# Variants of a Nanobody Against a Winged Helix-Turn-Helix Protein from Bacteroidales

The target is a winged helix-turn-helix domain-containing protein from Bacteroidales.

Target sequence: MDKEQIGELAGIIWRTLNEKGKLSFEALLHETMLDSESVSTAIGWLAREDKIRFDEQNGITAFYVYHERYY

Starting nanobody: QVQLVESGGGLVQAGGSLRLSCAASGITLENSIAGWYRQAPGKERELVAGILIRLGRTYYADSVKGRFTISRDNAKNTVYLQMNSLKPEDTAVYYCAAKDIDPGSGPYWGQGTQVTVSS

Predicted structure:
């Protein structure tokens, strides 16, 4: 898996989260039909670029796109 | 208009094989993630296999690894699920699904094809 492929996978995962909202790792697998390696790699890339946030409830980690909002 | 048409289901003895086909129109599978879900009576629909064709990435559920193979034919805009060593537990309606990755549209679903595995 090379850098260009990782970028494409990251794009797929980001768009999925942006459209569907907060999703767990398992929900991402189900929603995207992607393998665990692809999803894990994309999450790592997005986290490194500060494009997503992690949320943990009851031992389950979920991911979401952070948007600046007016409050 | 996107249309997915499954075929290849039927009745087969345990240990046998079937090949499911999913022919697509209105969407180019080469630009898509495509795959198969299945649903047995009284159970939730589960993901069986997926393929991201542009990157050559495949997914298989643990229950089918080593027995099922997903593939495609670009010229026919068709995705296949080769099912070997079938078990009664594989009995379900199998649904083809596809989702365009670049505009992010979908998912689109077929009407399903019944697979029945007798002991």
């Amino acid at each position: 898996m090379d850098k260009e492929q990782i970028g494409e996978l990251a794009g797929i995962i980001w768009r999925t989260l942006n459209e569907k909202g907060k999703l767990s790792f398992e929900a991402l697998l189900h929603e995207t039909m992607l393998d665990s390696e692809s999803v894990s790699t994309a999450i790592g890339w997005l986290a490194r670029e500060d494009k997503i946030r992690f949320d943990e409830q009851n031992g389950i980690t979920a991911f979401y796109v952070y948007h600046e909002r007016y409050y | 208009q996107v249309q997915l048409v499954e075929s290849g289901g039927g009745l087969v003895q345990a240990g046998g094989s079937l090949r499911l086909s999913c022919a697509a129109s209105g969407i180019t599978l080469e630009n898509s993630i495509a795959g198969w879900y299945r649903q047995a009576p009284g159970k939730e629909r589960e993901l069986v296999a997926g393929i991201l064709i542009r990157l050559g990435r495949t997914y298989y559920a643990d229950s089918v690894k080593g027995r099922f193979t997903i593939s495609r034919d670009n010229a026919k805009n068709t995705v296949y699920l080769q099912m070997n060593s079938l078990k009664p537990e594989d009995t379900a309606v199998y649904y083809c699904a596809a989702k365009d990755i670049d505009p992010g549209s979908g998912p689109y679903w077929g009407q399903g094809t019944q697979v029945t595995v007798s002991s």

Binding effects were predicted by scoring interfaces that a model had generated, so structures and outcomes alike are computed, not measured. Residues are numbered sequentially along each chain.

## 1. A to V at position 34

This mutation is in CDR1 of the starting nanobody, which is the best design so far. As a variant of it, V34 is predicted to be a weaker binder of the target. A34 only grazed the target's M33, and V34 does the same. The one recorded change lies elsewhere: the side chain of the binder's Y37 no longer hydrogen-bonds to the backbone of the target's H30. That is thin evidence, and the contacts at position 34 don't explain the drop.

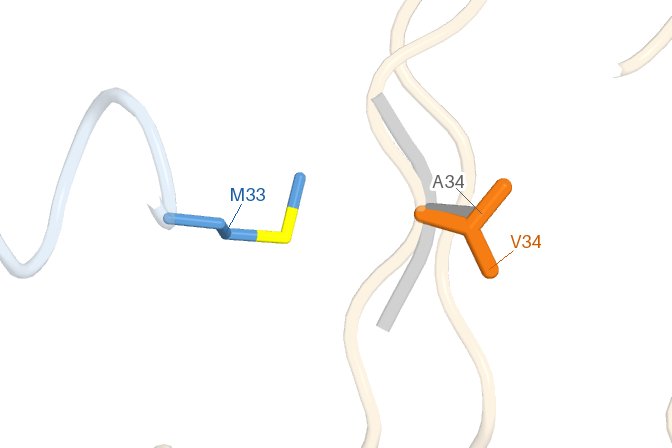
A to V at position 34, old side chain in gray and new one in orange, beside the target's M33 in blue. Here and below, any dashes link polar atoms that lie close in one sampled model; the text counts only contacts that most of the models share.

## 2. R to N at 57, Y to D at 59, G to F at 104

This variant joined two CDR2 mutations to one in CDR3. Its interaction with the target is predicted to lose a great deal of strength against the best design so far. R57 had formed salt bridges with the target's D35 and E37 and a hydrogen bond to S38. Y59 had packed against L34 and D35, while G104 only brushed E19. The model found no reliable placement for the three replacements. D59 would bring a negative charge close to the target's D35, which may repel it, but the mutations were not tested apart.

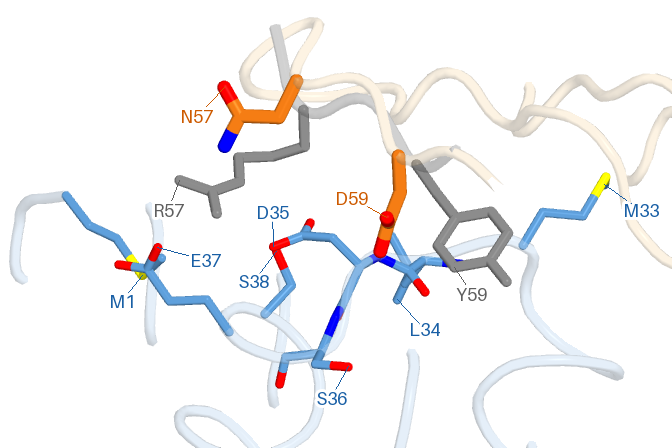
R to N at position 57 and Y to D at position 59, near the target's L34, D35, E37 and S38.

## 3. I to V at 33, R to H at 57, Y to N at 59

For this variant, the predicted strength of binding shrinks sharply. In the best design so far, still the starting one, I33 in CDR1 packed against the target's T32, M33 and L34. R57 held D35, E37 and S38, and Y59 lay against L34 and D35. None of the new side chains was placed with confidence. N59 is smaller than tyrosine, polar and without a ring, so it probably offers L34 less to pack against. How much each mutation contributed remains unknown.

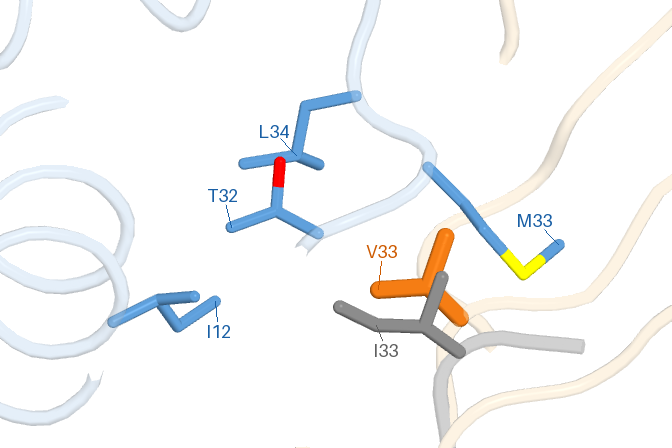
I to V at position 33, with the target's T32, M33 and L34.

## 4. R to H at 57, I to W at 101, G to K at 104

As a result of these three mutations, predicted affinity toward the target is neither gained nor lost. H57 gave up the salt bridges to D35 and E37, kept a hydrogen bond to S38, and packed on M1, Q5 and L9. In CDR3, W101 reached E8, I12 and R15 but lost the backbone hydrogen bond that I101 had made to R15. K104 settled against E19. L52 and L55 gained helix contacts, while the framework residues Y37 and L47 let go of the target's H30. Gains and losses may simply have balanced, and the best design so far did not change.

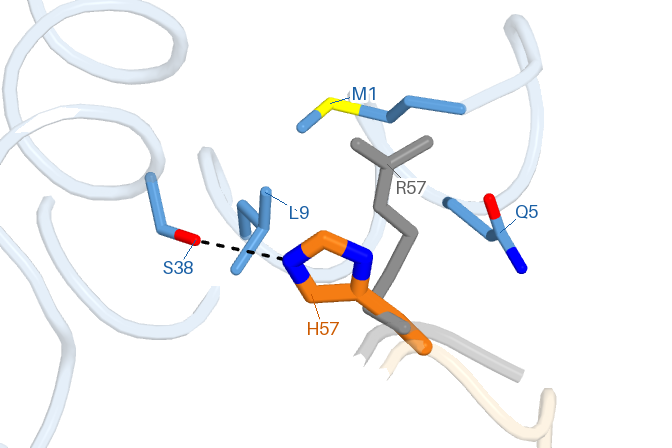
R to H at position 57, among the target's M1, Q5, L9 and S38.

## 5. R to N at 54, L to K at 55, T to R at 58

Once this CDR2 variant is considered, binding is expected to stay about level with the best design so far. R54 had a salt bridge with the target's E8, which N54 replaced with a hydrogen bond. L55 had packed on Q5, E8 and L9, whereas K55 formed a salt bridge with E4. R58 found no lasting partner. The side chain of Y59 gained a hydrogen bond to the backbone of M33, but Y37 lost its contacts with H30. One plausible reading is that polar partners on the target's acidic helix made up for the lost packing. The starting design was kept.

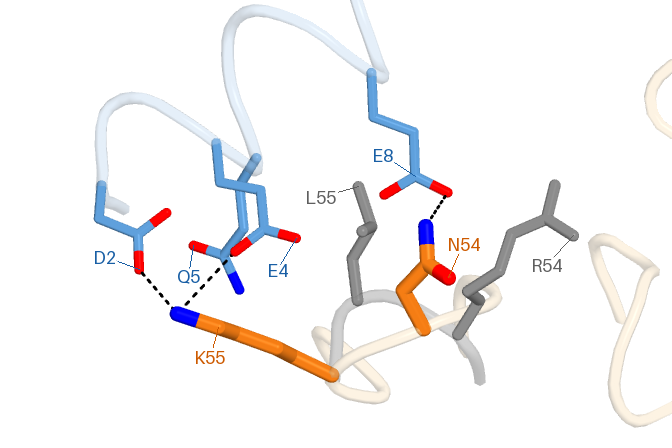
R to N at position 54 and L to K at position 55, facing the target's E4, Q5 and E8.

## 6. I to V at 33, L to V at 55

As a variant of the best design so far, this pair is predicted to be a stronger binder of the target, and both mutations are carried forward. V33 still packed on M33 and L34, giving up only T32. V55 lay against E4, Q5 and E8, and its backbone hydrogen-bonded to Q5. Nearby, L52 reached L9, R57 touched M1, and the Y59 side chain bonded to the backbone of M33. Y37 and L47 lost their contacts with H30. The added CDR2 contacts may outweigh those framework losses, but the two mutations can't be separated.

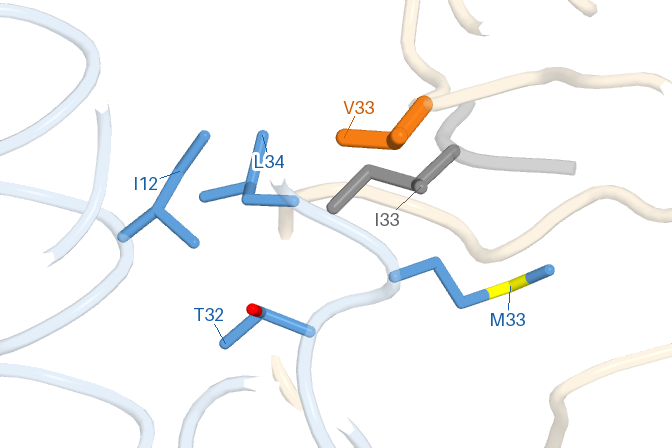
I to V at position 33, against the target's M33 and L34.

## 7. G to V at position 104

The interaction made by this single CDR3 variant is predicted to gain strength over the best design so far, so V104 is carried forward. Glycine has no side chain and had merely skimmed the target's E19. V104 packed on both R15 and E19. Other contacts appeared too: R57 with L9, the K99 side chain with the backbone of E31, and D102 with R15. Since nothing else was mutated, the gain belongs to this position, probably because valine adds a compact surface where there was almost none.

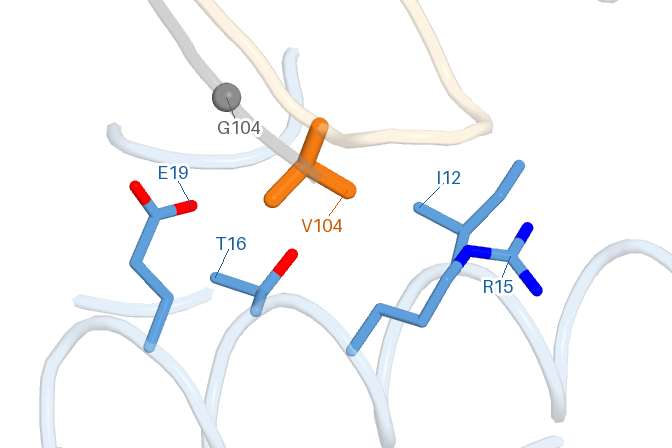
G to V at position 104, beside the target's R15 and E19.

## 8. K to Y at position 99

For this CDR3 variant, the predicted strength of binding shrinks. K99 had packed on the target's E31 and T32, and its side chain had hydrogen-bonded to the backbone of E31. Y99 moved that bond to the backbone of T32 and packed on T32 and M33. Meanwhile, the binder's V33 lost its contact with the target's M33, and V104 lost E19. Those side losses may explain the drop better than tyrosine's own contacts, which look reasonable. K99 stayed in the best design so far.

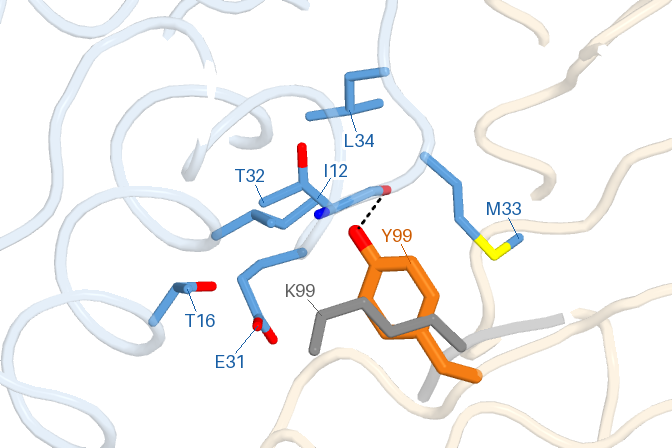
K to Y at position 99, with the target's E31, T32 and M33.

## 9. L to Y at 52, A to M at 97

As a result of this pair, much affinity toward the target is predicted to be lost. L52, in CDR2, had packed on the nonpolar L9 and I12 of the target, and A97, in CDR3, on M33. Neither new side chain received a trustworthy position in the model. Both are larger than the originals, and the added bulk may not be accommodated. The variant does not show which mutation did more harm.

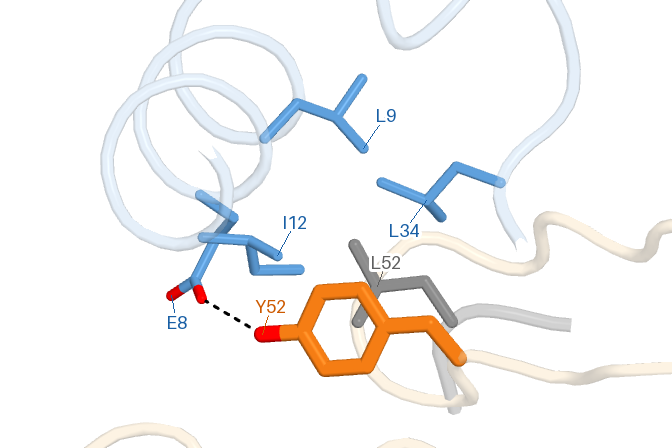
L to Y at position 52, near the target's L9 and I12.

## 10. R to L at 54, Y to R at 59, A to I at 97

Once this variant is considered, binding is expected to decrease greatly relative to the best design so far. Three working contacts were altered together: the salt bridge from R54 to the target's E8, the packing of Y59 on M33, L34 and D35 along with its bond to the M33 backbone, and the packing of A97 on M33. The new side chains could not be placed reliably. R59 has no aromatic ring to lay against M33 and L34, which may be part of the problem.

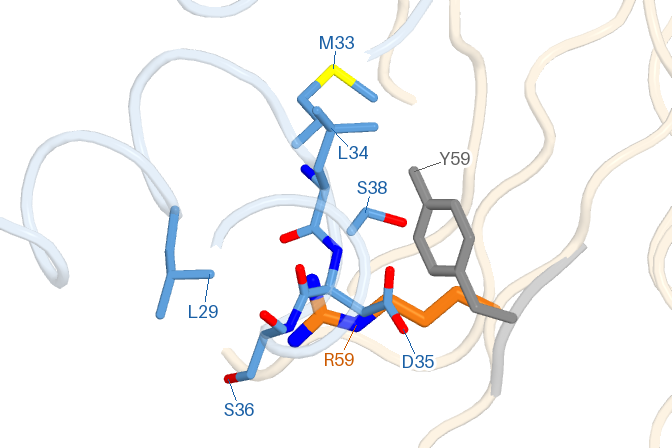
Y to R at position 59, near the target's M33, L34 and D35.

## 11. R to G at 54, Y to F at 59

As a variant of the best design so far, this pair is predicted to be a far weaker binder of the target. G54 had no lasting contact where R54 had bridged to E8. F59 still packed on L34 and D35 but lost M33, including the hydrogen bond to its backbone. V104 also lost E19, and P107 lost M33. Phenylalanine is tyrosine without the hydroxyl, so it cannot make that side-chain bond. This suggests the hydroxyl matters, though the change at 54 clouds the comparison.

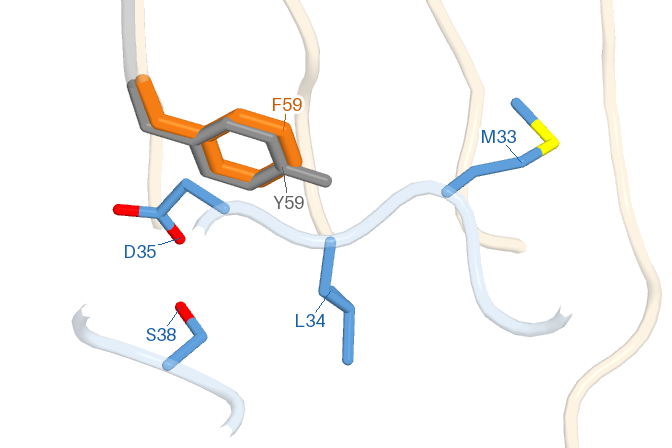
Y to F at position 59, with the target's M33, L34 and D35.

## 12. L to R at 52, R to F at 57, D to N at 102

The interaction made by this variant is predicted to lose much of its strength against the best design so far. L52 had packed on L9 and I12. R57 had touched Q5 and L9 while also holding D35, E37 and S38. D102, in CDR3, had formed a salt bridge with the target's R15. None of the replacements was modelled with confidence. N102 carries no charge and so cannot restore that salt bridge, a likely but unisolated part of the loss.

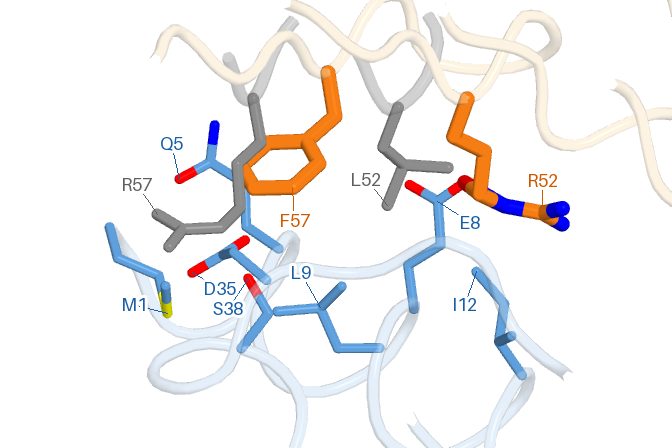
L to R at position 52 and R to F at position 57, around the target's Q5, L9, I12, D35 and S38.

## 13. V to L at 55, Y to W at 59

For this CDR2 variant, the predicted strength of binding shrinks by a large margin. L55 kept Q5 and E8 but lost E4 and the backbone hydrogen bond to Q5. W59 stayed on L34 and D35 yet lost both its packing on M33 and the bond to that residue's backbone. L52 came away from L9, and R57 from Q5 and L9. Tryptophan is aromatic but lacks tyrosine's hydroxyl, which may matter here. The mutation at 55 could be equally to blame.

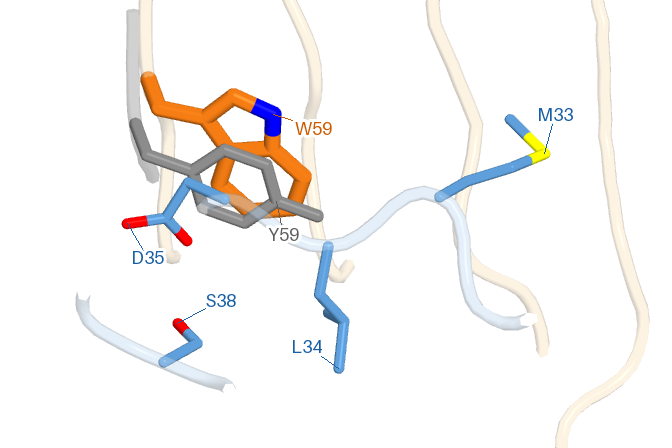
Y to W at position 59, with the target's M33, L34 and D35.

## 14. R to V at 57, K to Y at 99, I to T at 101

As a result of these three mutations, affinity toward the target is predicted to be gained, and all three are carried forward. V57 kept only Q5, giving up the salt bridges with D35 and E37 and the bond to S38. Y99 packed on I12, E31, T32 and M33 and hydrogen-bonded to T16. T101 preserved the packing on I12 and the backbone bond to R15. V104 also reached T16, the backbone of G106 bonded to K20, and P107 touched E31. The broader CDR3 contact may outweigh the lost charge pairs. Y99 had been predicted to weaken binding when tried alone, so its effect seems to depend on its surroundings.

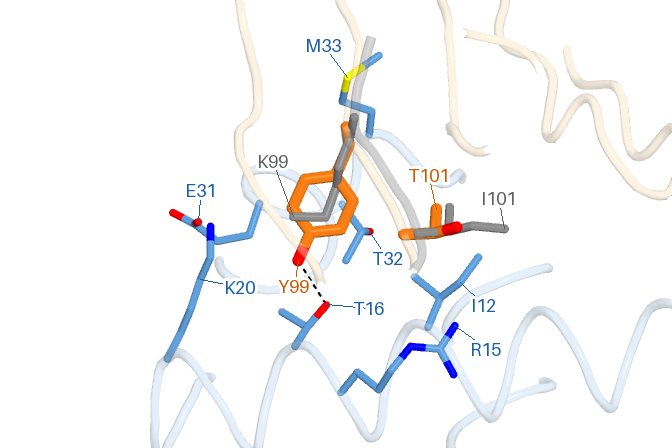
K to Y at position 99 and I to T at position 101, among the target's I12, R15, T16, E31, T32 and M33.

## 15. V to R at position 33

Once this CDR1 variant is considered, binding is expected to decrease greatly relative to the best design so far. V33 had packed on the target's M33 and L34. R33 lost both, touching I12 instead and hydrogen-bonding to the backbone of T32. Y99 lost I12 and its bond to T16, and T101 also lost I12. A long, charged side chain is probably a poor replacement for a small nonpolar one beside M33 and L34.

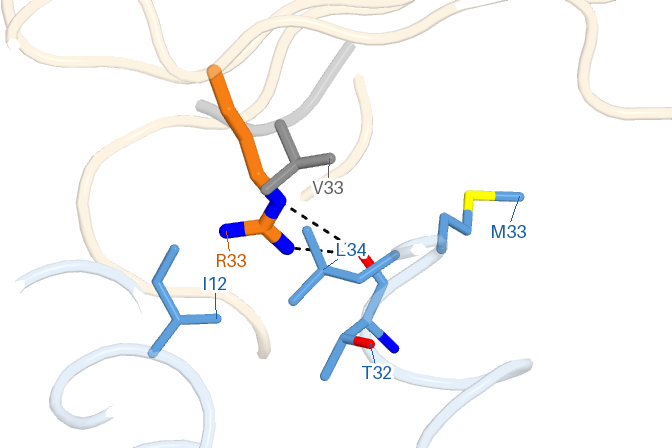
V to R at position 33, near the target's I12, T32, M33 and L34.

## 16. V to I at 33, G to D at 106

As a variant of the best design so far, this pair is predicted to be a far weaker binder of the target. At first sight its own contacts look better: I33 added I12 to M33 and L34, and D106 exchanged a backbone hydrogen bond to K20 for a salt bridge. Yet Y99 lost E31 and its bond to T16, turning to the backbone of T32, and V104 lost T16. Those CDR3 losses may have cost more than the new contacts returned. Neither mutation was isolated.

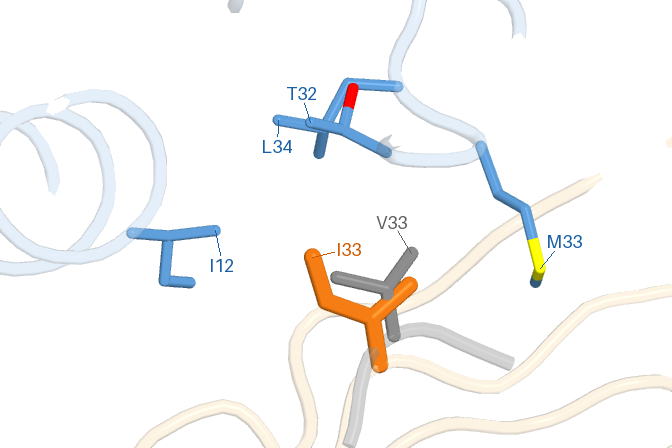
V to I at position 33, with the target's I12, M33 and L34.

## 17. V to W at position 104

The interaction made by this CDR3 variant is predicted to lose much of its strength against the best design so far. V104 had packed on the target's R15, T16 and E19. W104 had no dependable placement, so its contacts cannot be read. Tryptophan is far bulkier than valine, and the likeliest explanation is that this site has no room for it. As the only mutation, it accounts for the whole effect.

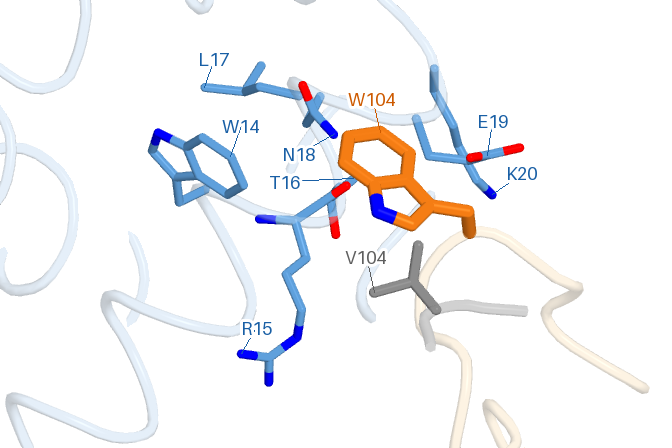
V to W at position 104, near the target's R15, T16 and E19.

## 18. R to M at 54, Y to W at 59, G to H at 106

For this variant, the predicted strength of binding shrinks. R54 had only grazed E8 in the best design so far, and M54 did likewise. W59 kept L34 and D35 but lost the hydrogen bond to the backbone of M33. H106 merely brushed K20 and E31, without the backbone bond to K20 that G106 had made. Y99 also lost I12. The two missing hydrogen bonds may explain the result, though their shares can't be divided.

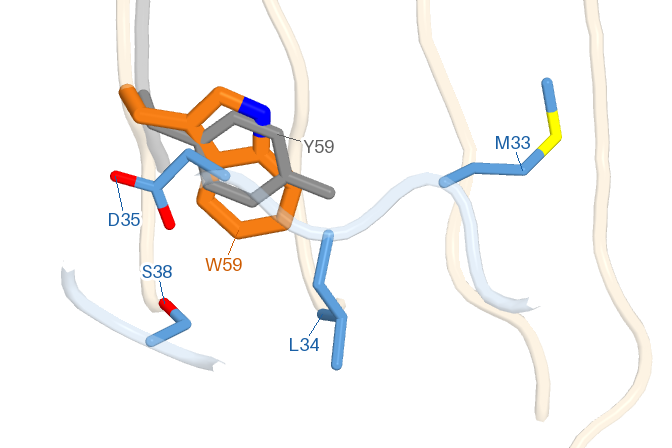
Y to W at position 59, beside the target's M33, L34 and D35.

## 19. L to I at 52, V to I at 55, V to A at 104

As a result of these three mutations, much affinity toward the target is predicted to be lost. L52 had packed on L9 and I12, V55 on E4, Q5 and E8 with a backbone bond to Q5, and V104 on R15, T16 and E19. The model gave none of the replacements a clear position. A104 has less side chain to offer its three neighbors, which may have contributed, but nothing here separates it from the two isoleucines.

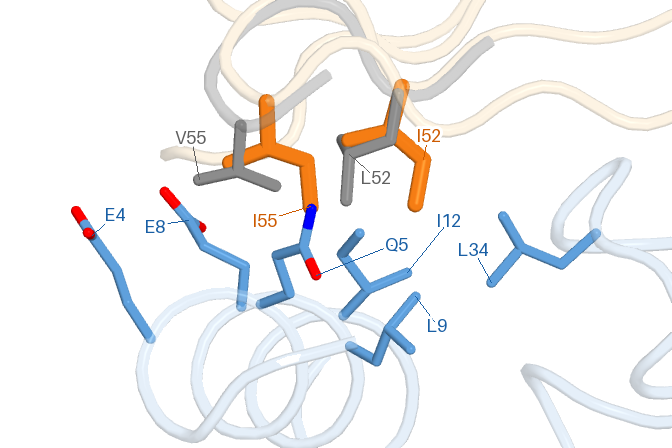
L to I at position 52 and V to I at position 55, along the target's E4, Q5, E8, L9 and I12.

## The best design overall

The variant from trial 14 remained the best. It carries V33, V55, V57, Y99, T101 and V104, and is predicted to bind far more strongly than the starting nanobody.

Final nanobody: QVQLVESGGGLVQAGGSLRLSCAASGITLENSVAGWYRQAPGKERELVAGILIRVGVTYYADSVKGRFTISRDNAKNTVYLQMNSLKPEDTAVYYCAAYDTDPVSGPYWGQGTQVTVSS

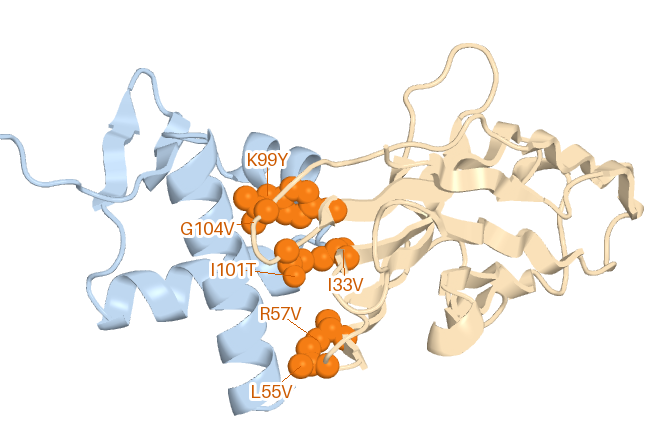
The whole final complex, target in pale blue and binder in pale orange, with the side chains that differ from the start as orange spheres.

## What this target wants from a binder

The predictions favor a binder that covers two neighboring surfaces: the helix face from E4 to K20, and the stretch from E31 to D35.

On the second surface, position 33 favors a small nonpolar side chain. Valine served well, and arginine alone was very costly. Position 59 favors tyrosine, which combines a ring for L34 and D35 with a hydroxyl that can bond to the M33 backbone. All five replacements sat in weaker variants, though always alongside other mutations. Alanine at 97 is best left alone, on similarly shared evidence.

On the helix, leucine at 52 suits L9 and I12; tyrosine, arginine and isoleucine all appeared in much weaker variants. Valine at 55 is favored, though never isolated. Position 104 gives the clearest lesson: valine improved on glycine, while tryptophan was far worse. D102 offers R15 an opposite charge, and G106 is safest unchanged.

Position 99 depends on context: tyrosine weakened binding alone but belonged to the best combination, with V57 and T101. That combination also suggests that the salt bridges of R57 can be given up when CDR3 contacts broaden.

The predictions advise against bulky aromatics at 104, charge at 33, and judging a mutation by its own new contacts while neighboring ones are being lost.